Scientist: The target is the mannitol operon repressor from Gammaproteobacteria.

Target sequence: MKLSEKDFEDFTEVLLKNTAELCPPEEQEIVKKITSFRQVLIEESDRGCALMAVAFIDELLIDLLKAYFIENEALIGRMLSSSGSLGSFSSRIDMAYALGLMSKNVVHDLNILRKIRNDFAHVSKPLTFEEDGLRSRCFALAVMPFPAGLKARSRFCRSMVIAANEIEFARLDLTKCQVRANYNGEKTATSLNELKKFVEDRFSVDLSNSI

Starting nanobody sequence: QVQLVESGGGLVQPGGSLRLSCVASGFTDSGISNVSMGWFRQAPGKEREGLSRIALGNGGKTSYSDSVKGRFTISRDNAKNTVYLQMNSLKPEDTAVYYCARREIFFPFNLAQIYWGQGTQVTVSS

The predicted pose of the binder on its target:
Amino acid sequence: MKLSEKDFEDFTEVLLKNTAELCPPEEQEIVKKITSFRQVLIEESDRGCALMAVAFIDELLIDLLKAYFIENEALIGRMLSSSGSLGSFSSRIDMAYALGLMSKNVVHDLNILRKIRNDFAHVSKPLTFEEDGLRSRCFALAVMPFPAGLKARSRFCRSMVIAANEIEFARLDLTKCQVRANYNGEKTATSLNELKKFVEDRFSVDLSNSI
Amino acid sequence: QVQLVESGGGLVQPGGSLRLSCVASGFTDSGISNVSMGWFRQAPGKEREGLSRIALGNGGKTSYSDSVKGRFTISRDNAKNTVYLQMNSLKPEDTAVYYCARREIFFPFNLAQIYWGQGTQVTVSS
């Protein structure tokens, strides 16, 4: 049975109302943000869809990592935004996975989305999601079982939405890293002076000028 | 089949304490970040009131309504698939049926689904 445009609009409204009734405000904001972004993608070319989707995911991933790392905007900003160790999408995926902030199947699909974005970034080659290589990548997406007839673009967008939600809900649920307390060097110095005095008294020596 | 079973209700004097338990069974593992459990109550003639919520993900973030903050504590034992509500300094206005709930959000359509227990009676009376 084919659904009308009004049927899809009514279904979307029911889903948003359901979320508003059952989710606290911070979760509602996540759902609204991701739903709005997915709607923006509807009118995009296949190339525009792939490039915008990966850029959107990467911004969420940056926010996830910032939320997890210690509070140091200058350091974390340098790591994320320059030629730093976390300056690429692939390095941010790896870091979030290594920290246990993303699941294996989300990482699997993000790496496929990254490869698809790279294929579309070639300016010398007009591509669609239905080109054999790109289609095969979309059909390798595995974060969920897809209906057999689902087209490559729809598989891409569903995987993107699932990954976006997983990243954003992990961001809400994480515990931020804390900087370790400073080493107590004063206690060390005191303990060493006490040992020095013990040795001086026990062996009748003066260690004041010794190395 | 999925099931939520509450226990620990009963009669208690004002100022007393009770600890409610909710055991979940039959649920498949879903993304932990998209699952939370909580406690609600409904007094006769009143609407259902949300009391407390705990995320089942690694951070275990909790929240409380103003009516119970400071008196009630939600906790979990993921190994036993159980959440608890420790209720201290109970008042007659806390008299209600207390329900455990489990909320899941299913991607990519962001459908929120909630599952309810059958409820347990808490009565605060001298």

Colleague: Every complex here is a computed model, and every binding outcome is a prediction rather than a measurement.

Scientist: Numbering sequentially along each chain, what does F109->S in the binder's CDR3 do?

Colleague: It is predicted to bind far worse. F109 only grazes the target's L15, R38 and R158, yet with serine the binder has no reliable placement. Such light contacts don't explain so large a loss.

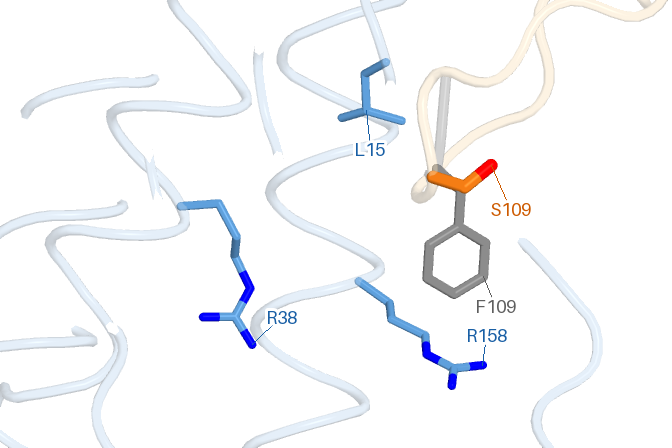
F109->S near target L15, R38 and R158, with the old side chain gray, the new one orange and target residues blue. Each close-up shows one of several predicted models, with close polar atoms joined by dashes; the text counts only contacts that most of the models share.

Scientist: What about R53->K in CDR2?

Colleague: That ranks far lower than the start. R53 rests against target P24 and forms a salt bridge with E27, while the lysine variant yields no convincing complex. Lysine keeps the charge, so arginine's reach and flat guanidinium group may matter too.

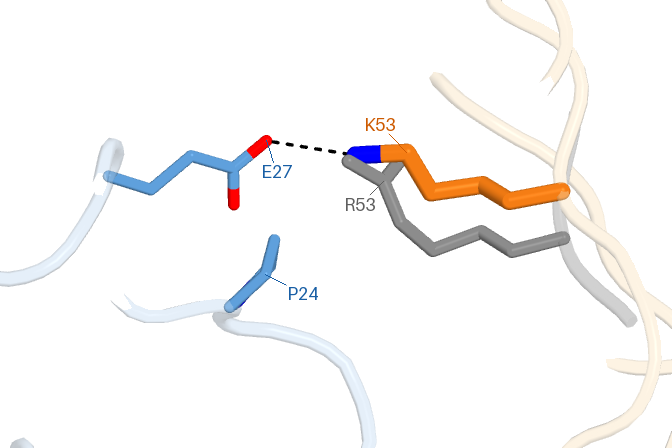
R53->K beside target P24 and E27.

Scientist: And R103->H together with N110->S, both in CDR3?

Colleague: Predicted binding is much weaker. R103 lies against target L22, hydrogen-bonds to its backbone and pairs with E27. N110 contacts target V31 and hydrogen-bonds to N165 and, through its backbone, T19. Shorter side chains may not span these gaps, but the variant's position is uncertain and neither mutation can be blamed alone.

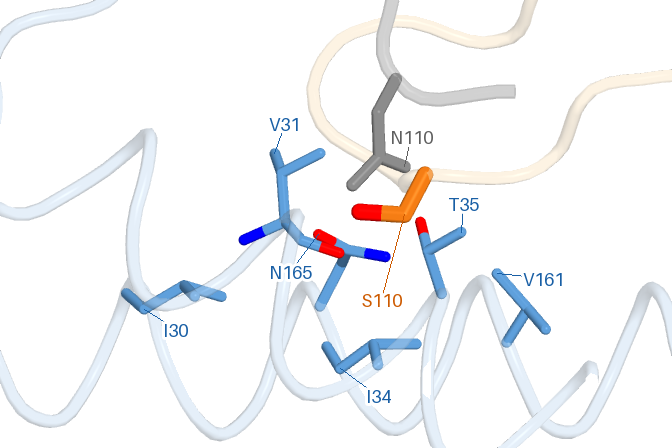
N110->S among target residues including V31, T35 and N165.

Scientist: How does L111->F in CDR3 fare?

Colleague: It is predicted to bind better and becomes the working design. Leucine touches target L15, whereas phenylalanine reaches both L15 and N18, about a helical turn apart. The broader ring probably covers more of that helix face.

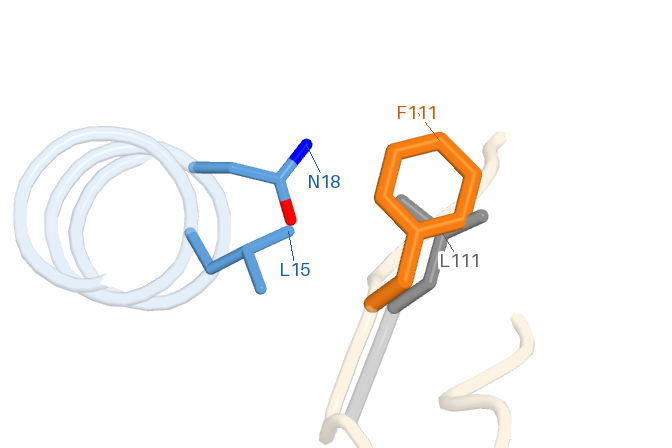
L111->F beside target L15 and N18.

Scientist: With F111 in place, what does F109->S do?

Colleague: It is strongly disfavored again. The ring's contacts with target L15, R38 and R158 are still marginal, and serine again leaves the complex unresolved. Perhaps F109 helps shape CDR3 for its neighbors.

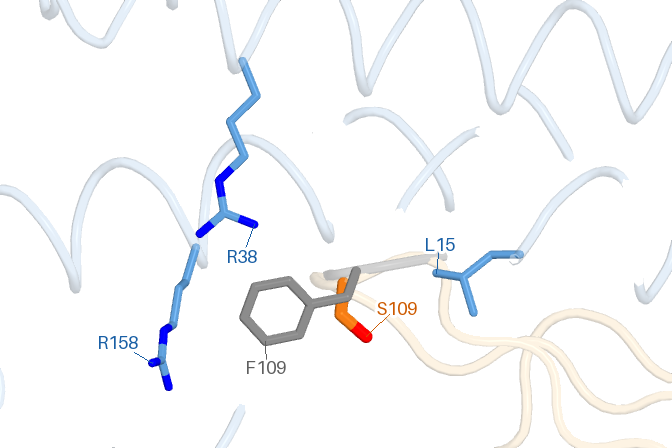
F109->S with target L15, R38 and R158.

Scientist: What about the adjacent position, P108->R?

Colleague: The variant ranks far lower. P108 nestles against R158, V161 and I162 on a target helix, and with arginine no dependable binding mode emerges. A long, positive side chain may be a poor match for a partly hydrophobic patch that already holds an arginine.

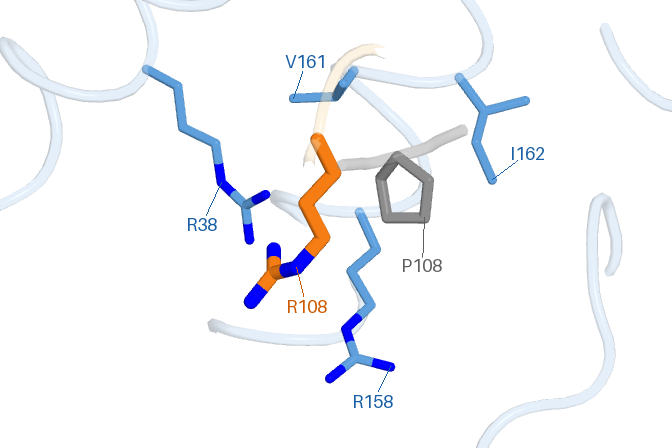
P108->R laid onto the earlier design's pose, with target R38, R158, V161 and I162.

Scientist: Suppose S33->R in CDR1 comes with F109->L in CDR3?

Colleague: That pair is predicted to bind much worse. S33 just brushes target E166 and F169, F109 has its faint contacts, and the variant cannot be placed with confidence. Crowding by arginine or loss of the aromatic ring could be responsible, but their effects aren't separated.

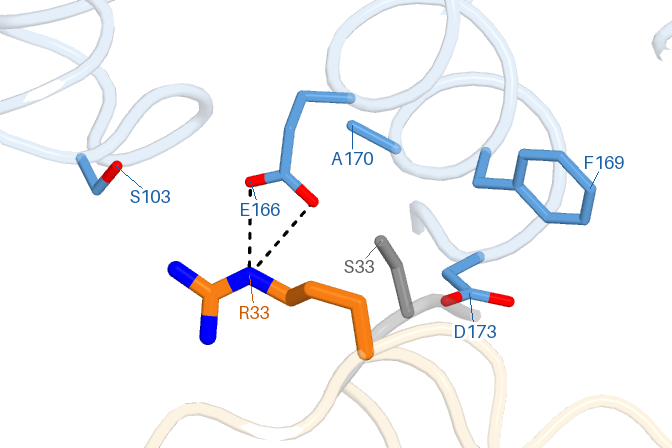
S33->R near target E166, F169 and D173.

Scientist: And P108->S by itself?

Colleague: Predicted binding is far weaker than for the working design. Proline's fit against target R158, V161 and I162 gives way to an ill-defined complex. Serine offers less nonpolar surface and frees the backbone, and either might be costly in this sequence.

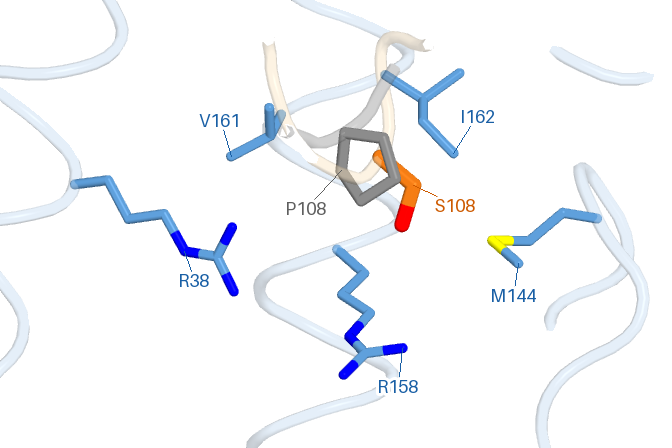
P108->S near target R158, V161 and I162.

Scientist: What happens with G57->M in CDR2 plus I105->Q in CDR3?

Colleague: The calculation strongly disfavors them. G57 skims target D173, while I105 sits against the hydrophobic C23 and F169. No trustworthy arrangement appears for the variant. Polar glutamine may suit that patch poorly, or methionine may strain CDR2.

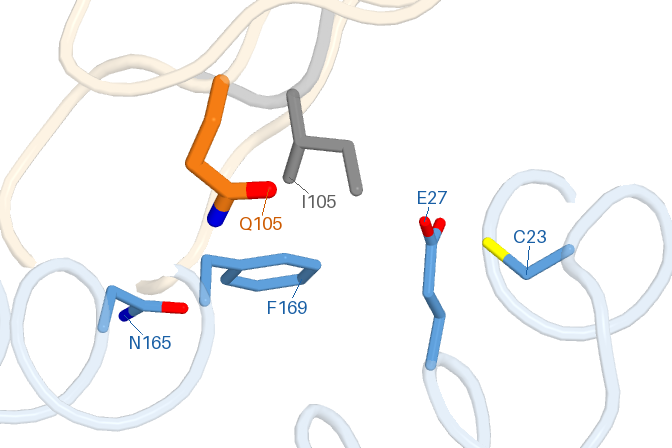
I105->Q among target C23, E27, N165 and F169.

Scientist: How about G59->H in CDR2?

Colleague: It ranks about the same, so the working design keeps glycine. G59 makes a backbone-to-backbone hydrogen bond with target D173, whereas histidine leans on L174 instead. The gain and loss plausibly cancel.

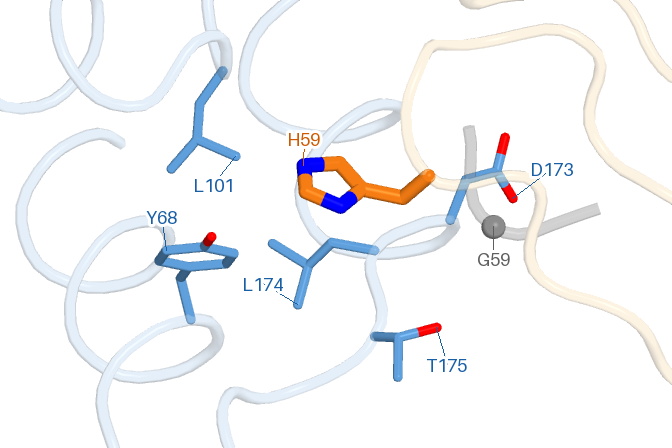
G59->H near target D173, L174 and T175.

Scientist: What does I105->L do?

Colleague: It is predicted to bind worse. Leucine keeps target F169 but loses C23, and the binder shifts. Binder R103 gains contact with target L22, and F109 with R158, but F107 leaves E166, F111 leaves N18, and N110 loses its hydrogen bond to N165. Since both side chains are hydrophobic and equal in size, isoleucine's branching near the backbone seems to matter.

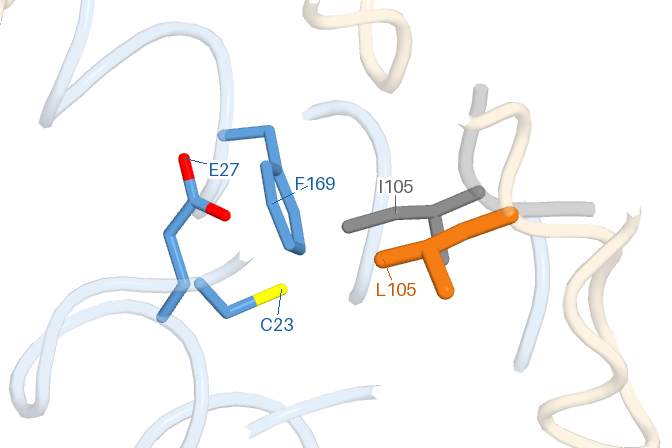
I105->L beside target C23, E27 and F169.

Scientist: And F107->Y in CDR3?

Colleague: Predicted binding is essentially unchanged, and the mutation isn't kept. Either ring lies across target I162, N165, E166 and F169. Tyrosine adds a hydrogen bond to E166, and binder F109 gains contact with target F11. The new bond may only repay the cost of taking the hydroxyl out of water.

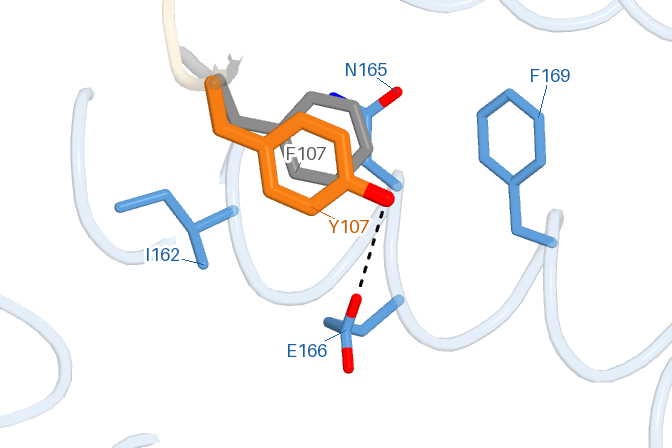
F107->Y against target I162, N165, E166 and F169.

Scientist: What about K61->H in CDR2 with N110->L in CDR3?

Colleague: That variant ranks much lower. K61 forms a salt bridge with target E26, and N110 touches V31 and hydrogen-bonds to N165. Afterward, the binder has no clear placement. Histidine is mostly uncharged and leucine's side chain cannot hydrogen-bond, so either could contribute.

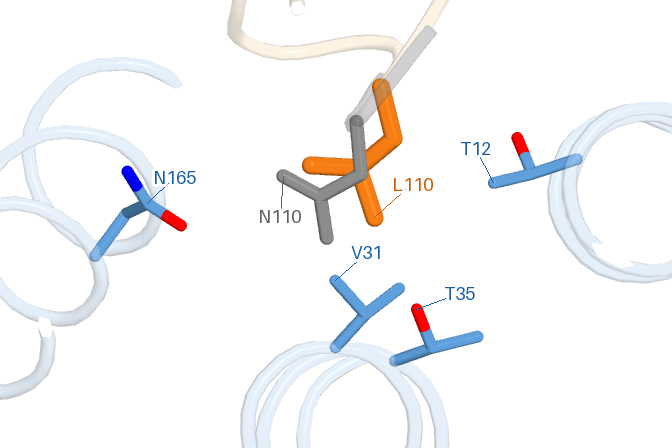
N110->L among target T12, V31, T35 and N165.

Scientist: How does A55->T in CDR2 come out?

Colleague: It is favored by the calculation and joins F111 in the working design. Alanine hardly reaches target D173, whereas threonine presses against it and forms a hydrogen bond. The backbone of binder G57 also gains a bond to D173, and K61 bonds to the backbone of target L174. A small hydroxyl donor suits an aspartate and may help settle CDR2 at this helix end.

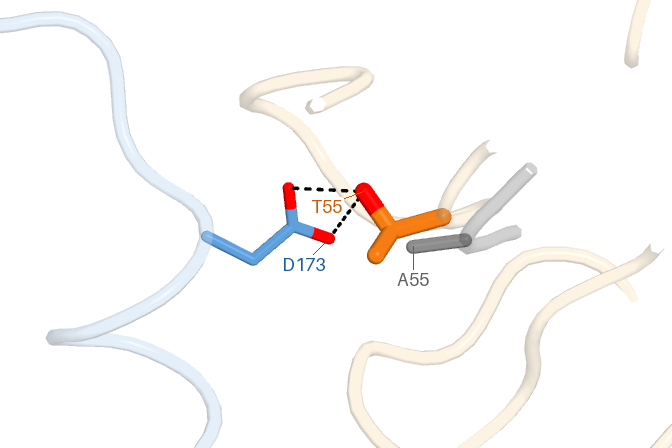
A55->T beside target D173.

Scientist: From there, what do I32->G in CDR1 and P108->S do together?

Colleague: The variant is predicted to bind better, and both mutations are carried forward. Binder position 32 has no lasting target contact before or after. S108 keeps target I162 but gives up R158 and V161. Elsewhere, the binder's backbone gains hydrogen bonds from N58 to target D173 and from F107 to N165, and K61 comes against D173, while G57 loses its bond there.

Serine alone ranks far lower in the earlier background, so its effect appears to depend on context. Added flexibility may let the loops settle differently, but both G32 and T55 distinguish this variant from that one, so no single mutation gets the credit.

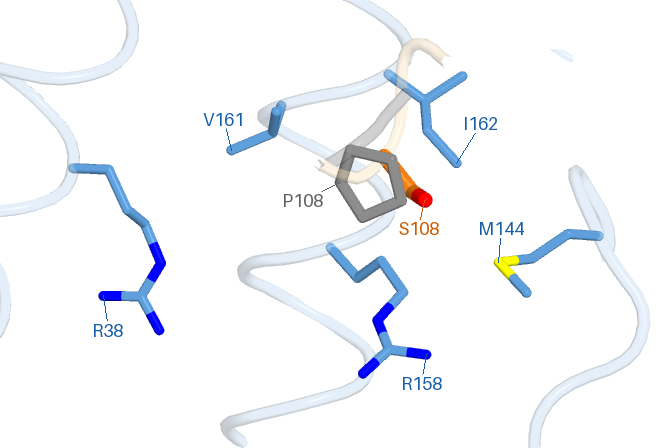
P108->S with target R38, M144, R158, V161 and I162.

Scientist: What about G59->I?

Colleague: It ranks about level with the working design, so glycine stays. Isoleucine loses the bond to target D173's backbone, still hydrogen-bonds to that residue through its own backbone, and lies against D173 and L174. Binder R103 gains contact with target L22, but T55 loses its hydrogen bond to D173 and K61 its contact there. As with histidine, it looks like an even trade.

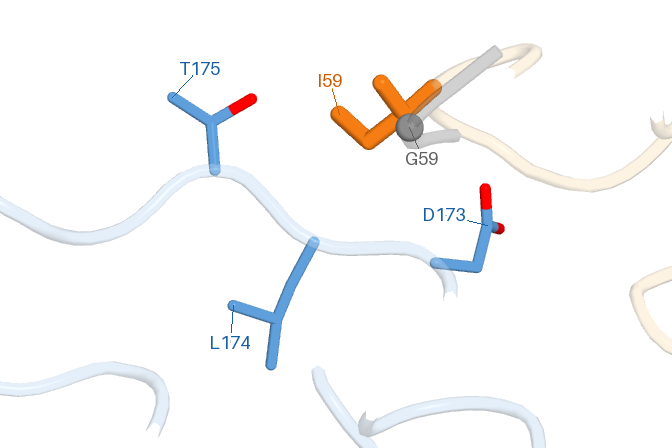
G59->I beside target D173, L174 and T175.

Scientist: And R53->N?

Colleague: Predicted binding is weaker. Arginine's contact with target P24 and salt bridge to E27 disappear, and asparagine finds no stable partner, although binder R103 gains contact with target L22. Together with the lysine variant, this suggests that the site prefers arginine's combination of length, shape and charge.

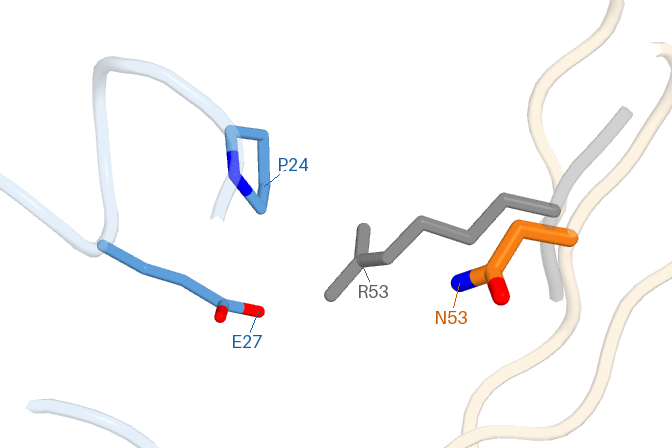
R53->N near target P24 and E27.

Scientist: What does N110->D do?

Colleague: It is predicted to bind far worse. Aspartate keeps neither the contact with target V31 nor the hydrogen bond to N165, and the binder moves. Binder F107 loses its bond to target N165 and its contact with E166, and S108 leaves I162. New contacts from binder N34 to target F169, and from R103 to T19 and L22, don't compensate. Aspartate is about the same size as asparagine, so the likely problems are the missing amide donor and a charge beside a hydrophobic residue.

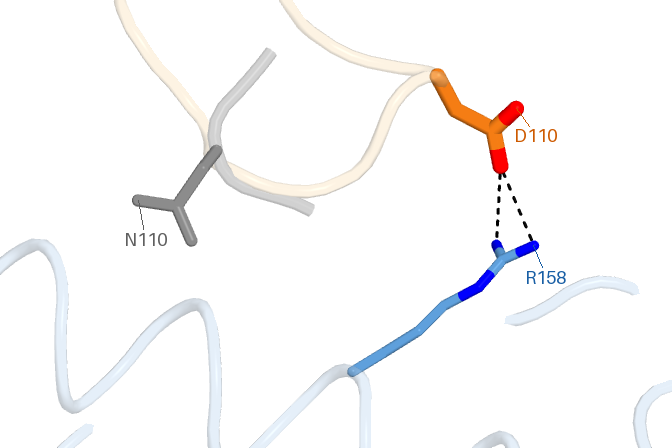
N110->D with target R158, showing the old binder laid onto the new pose.

Scientist: Which design ranks highest overall?

Colleague: The one carrying I32->G, A55->T, P108->S and L111->F. It is predicted to bind far better than the start, with moderate confidence in the modeled interface.

Final sequence: QVQLVESGGGLVQPGGSLRLSCVASGFTDSGGSNVSMGWFRQAPGKEREGLSRITLGNGGKTSYSDSVKGRFTISRDNAKNTVYLQMNSLKPEDTAVYYCARREIFFSFNFAQIYWGQGTQVTVSS

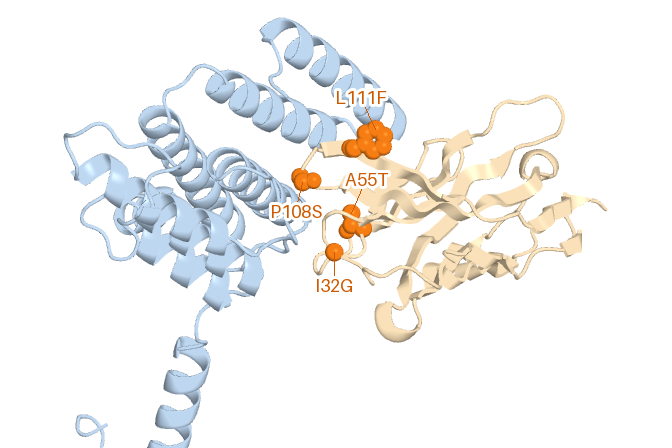
The whole final complex, with the target pale blue, the binder pale orange and side chains that differ from the start as orange spheres.

Scientist: So what does this target want from a binder?

Colleague: The predictions favor a CDR3 that lays hydrophobic side chains across the target's helices. That means isoleucine at binder position 105 against target C23 and F169, phenylalanine or tyrosine at 107 along the helix from I162 to F169, phenylalanine at 109 by F11 and R158, and phenylalanine at 111 over L15 and N18. Binder A112 and I114 cover target L22, though no variant tests them.

Around that patch, they favor specific polar partners. Binder R53 and R103 pair with target E27, and the neutral amide of N110 bonds to N165. Target D173 gathers hydrogen bonds from binder S33, T55 and the CDR2 backbone at 58 to 60. Position 59 accepts histidine or isoleucine without a predicted gain.

The calculations argue against shortening R53, charging position 110, moving the branch of I105, removing the ring at 109 or putting arginine at 108. Serine at 108 is favored only in the design that also has G32 and T55, so those residues are best kept together.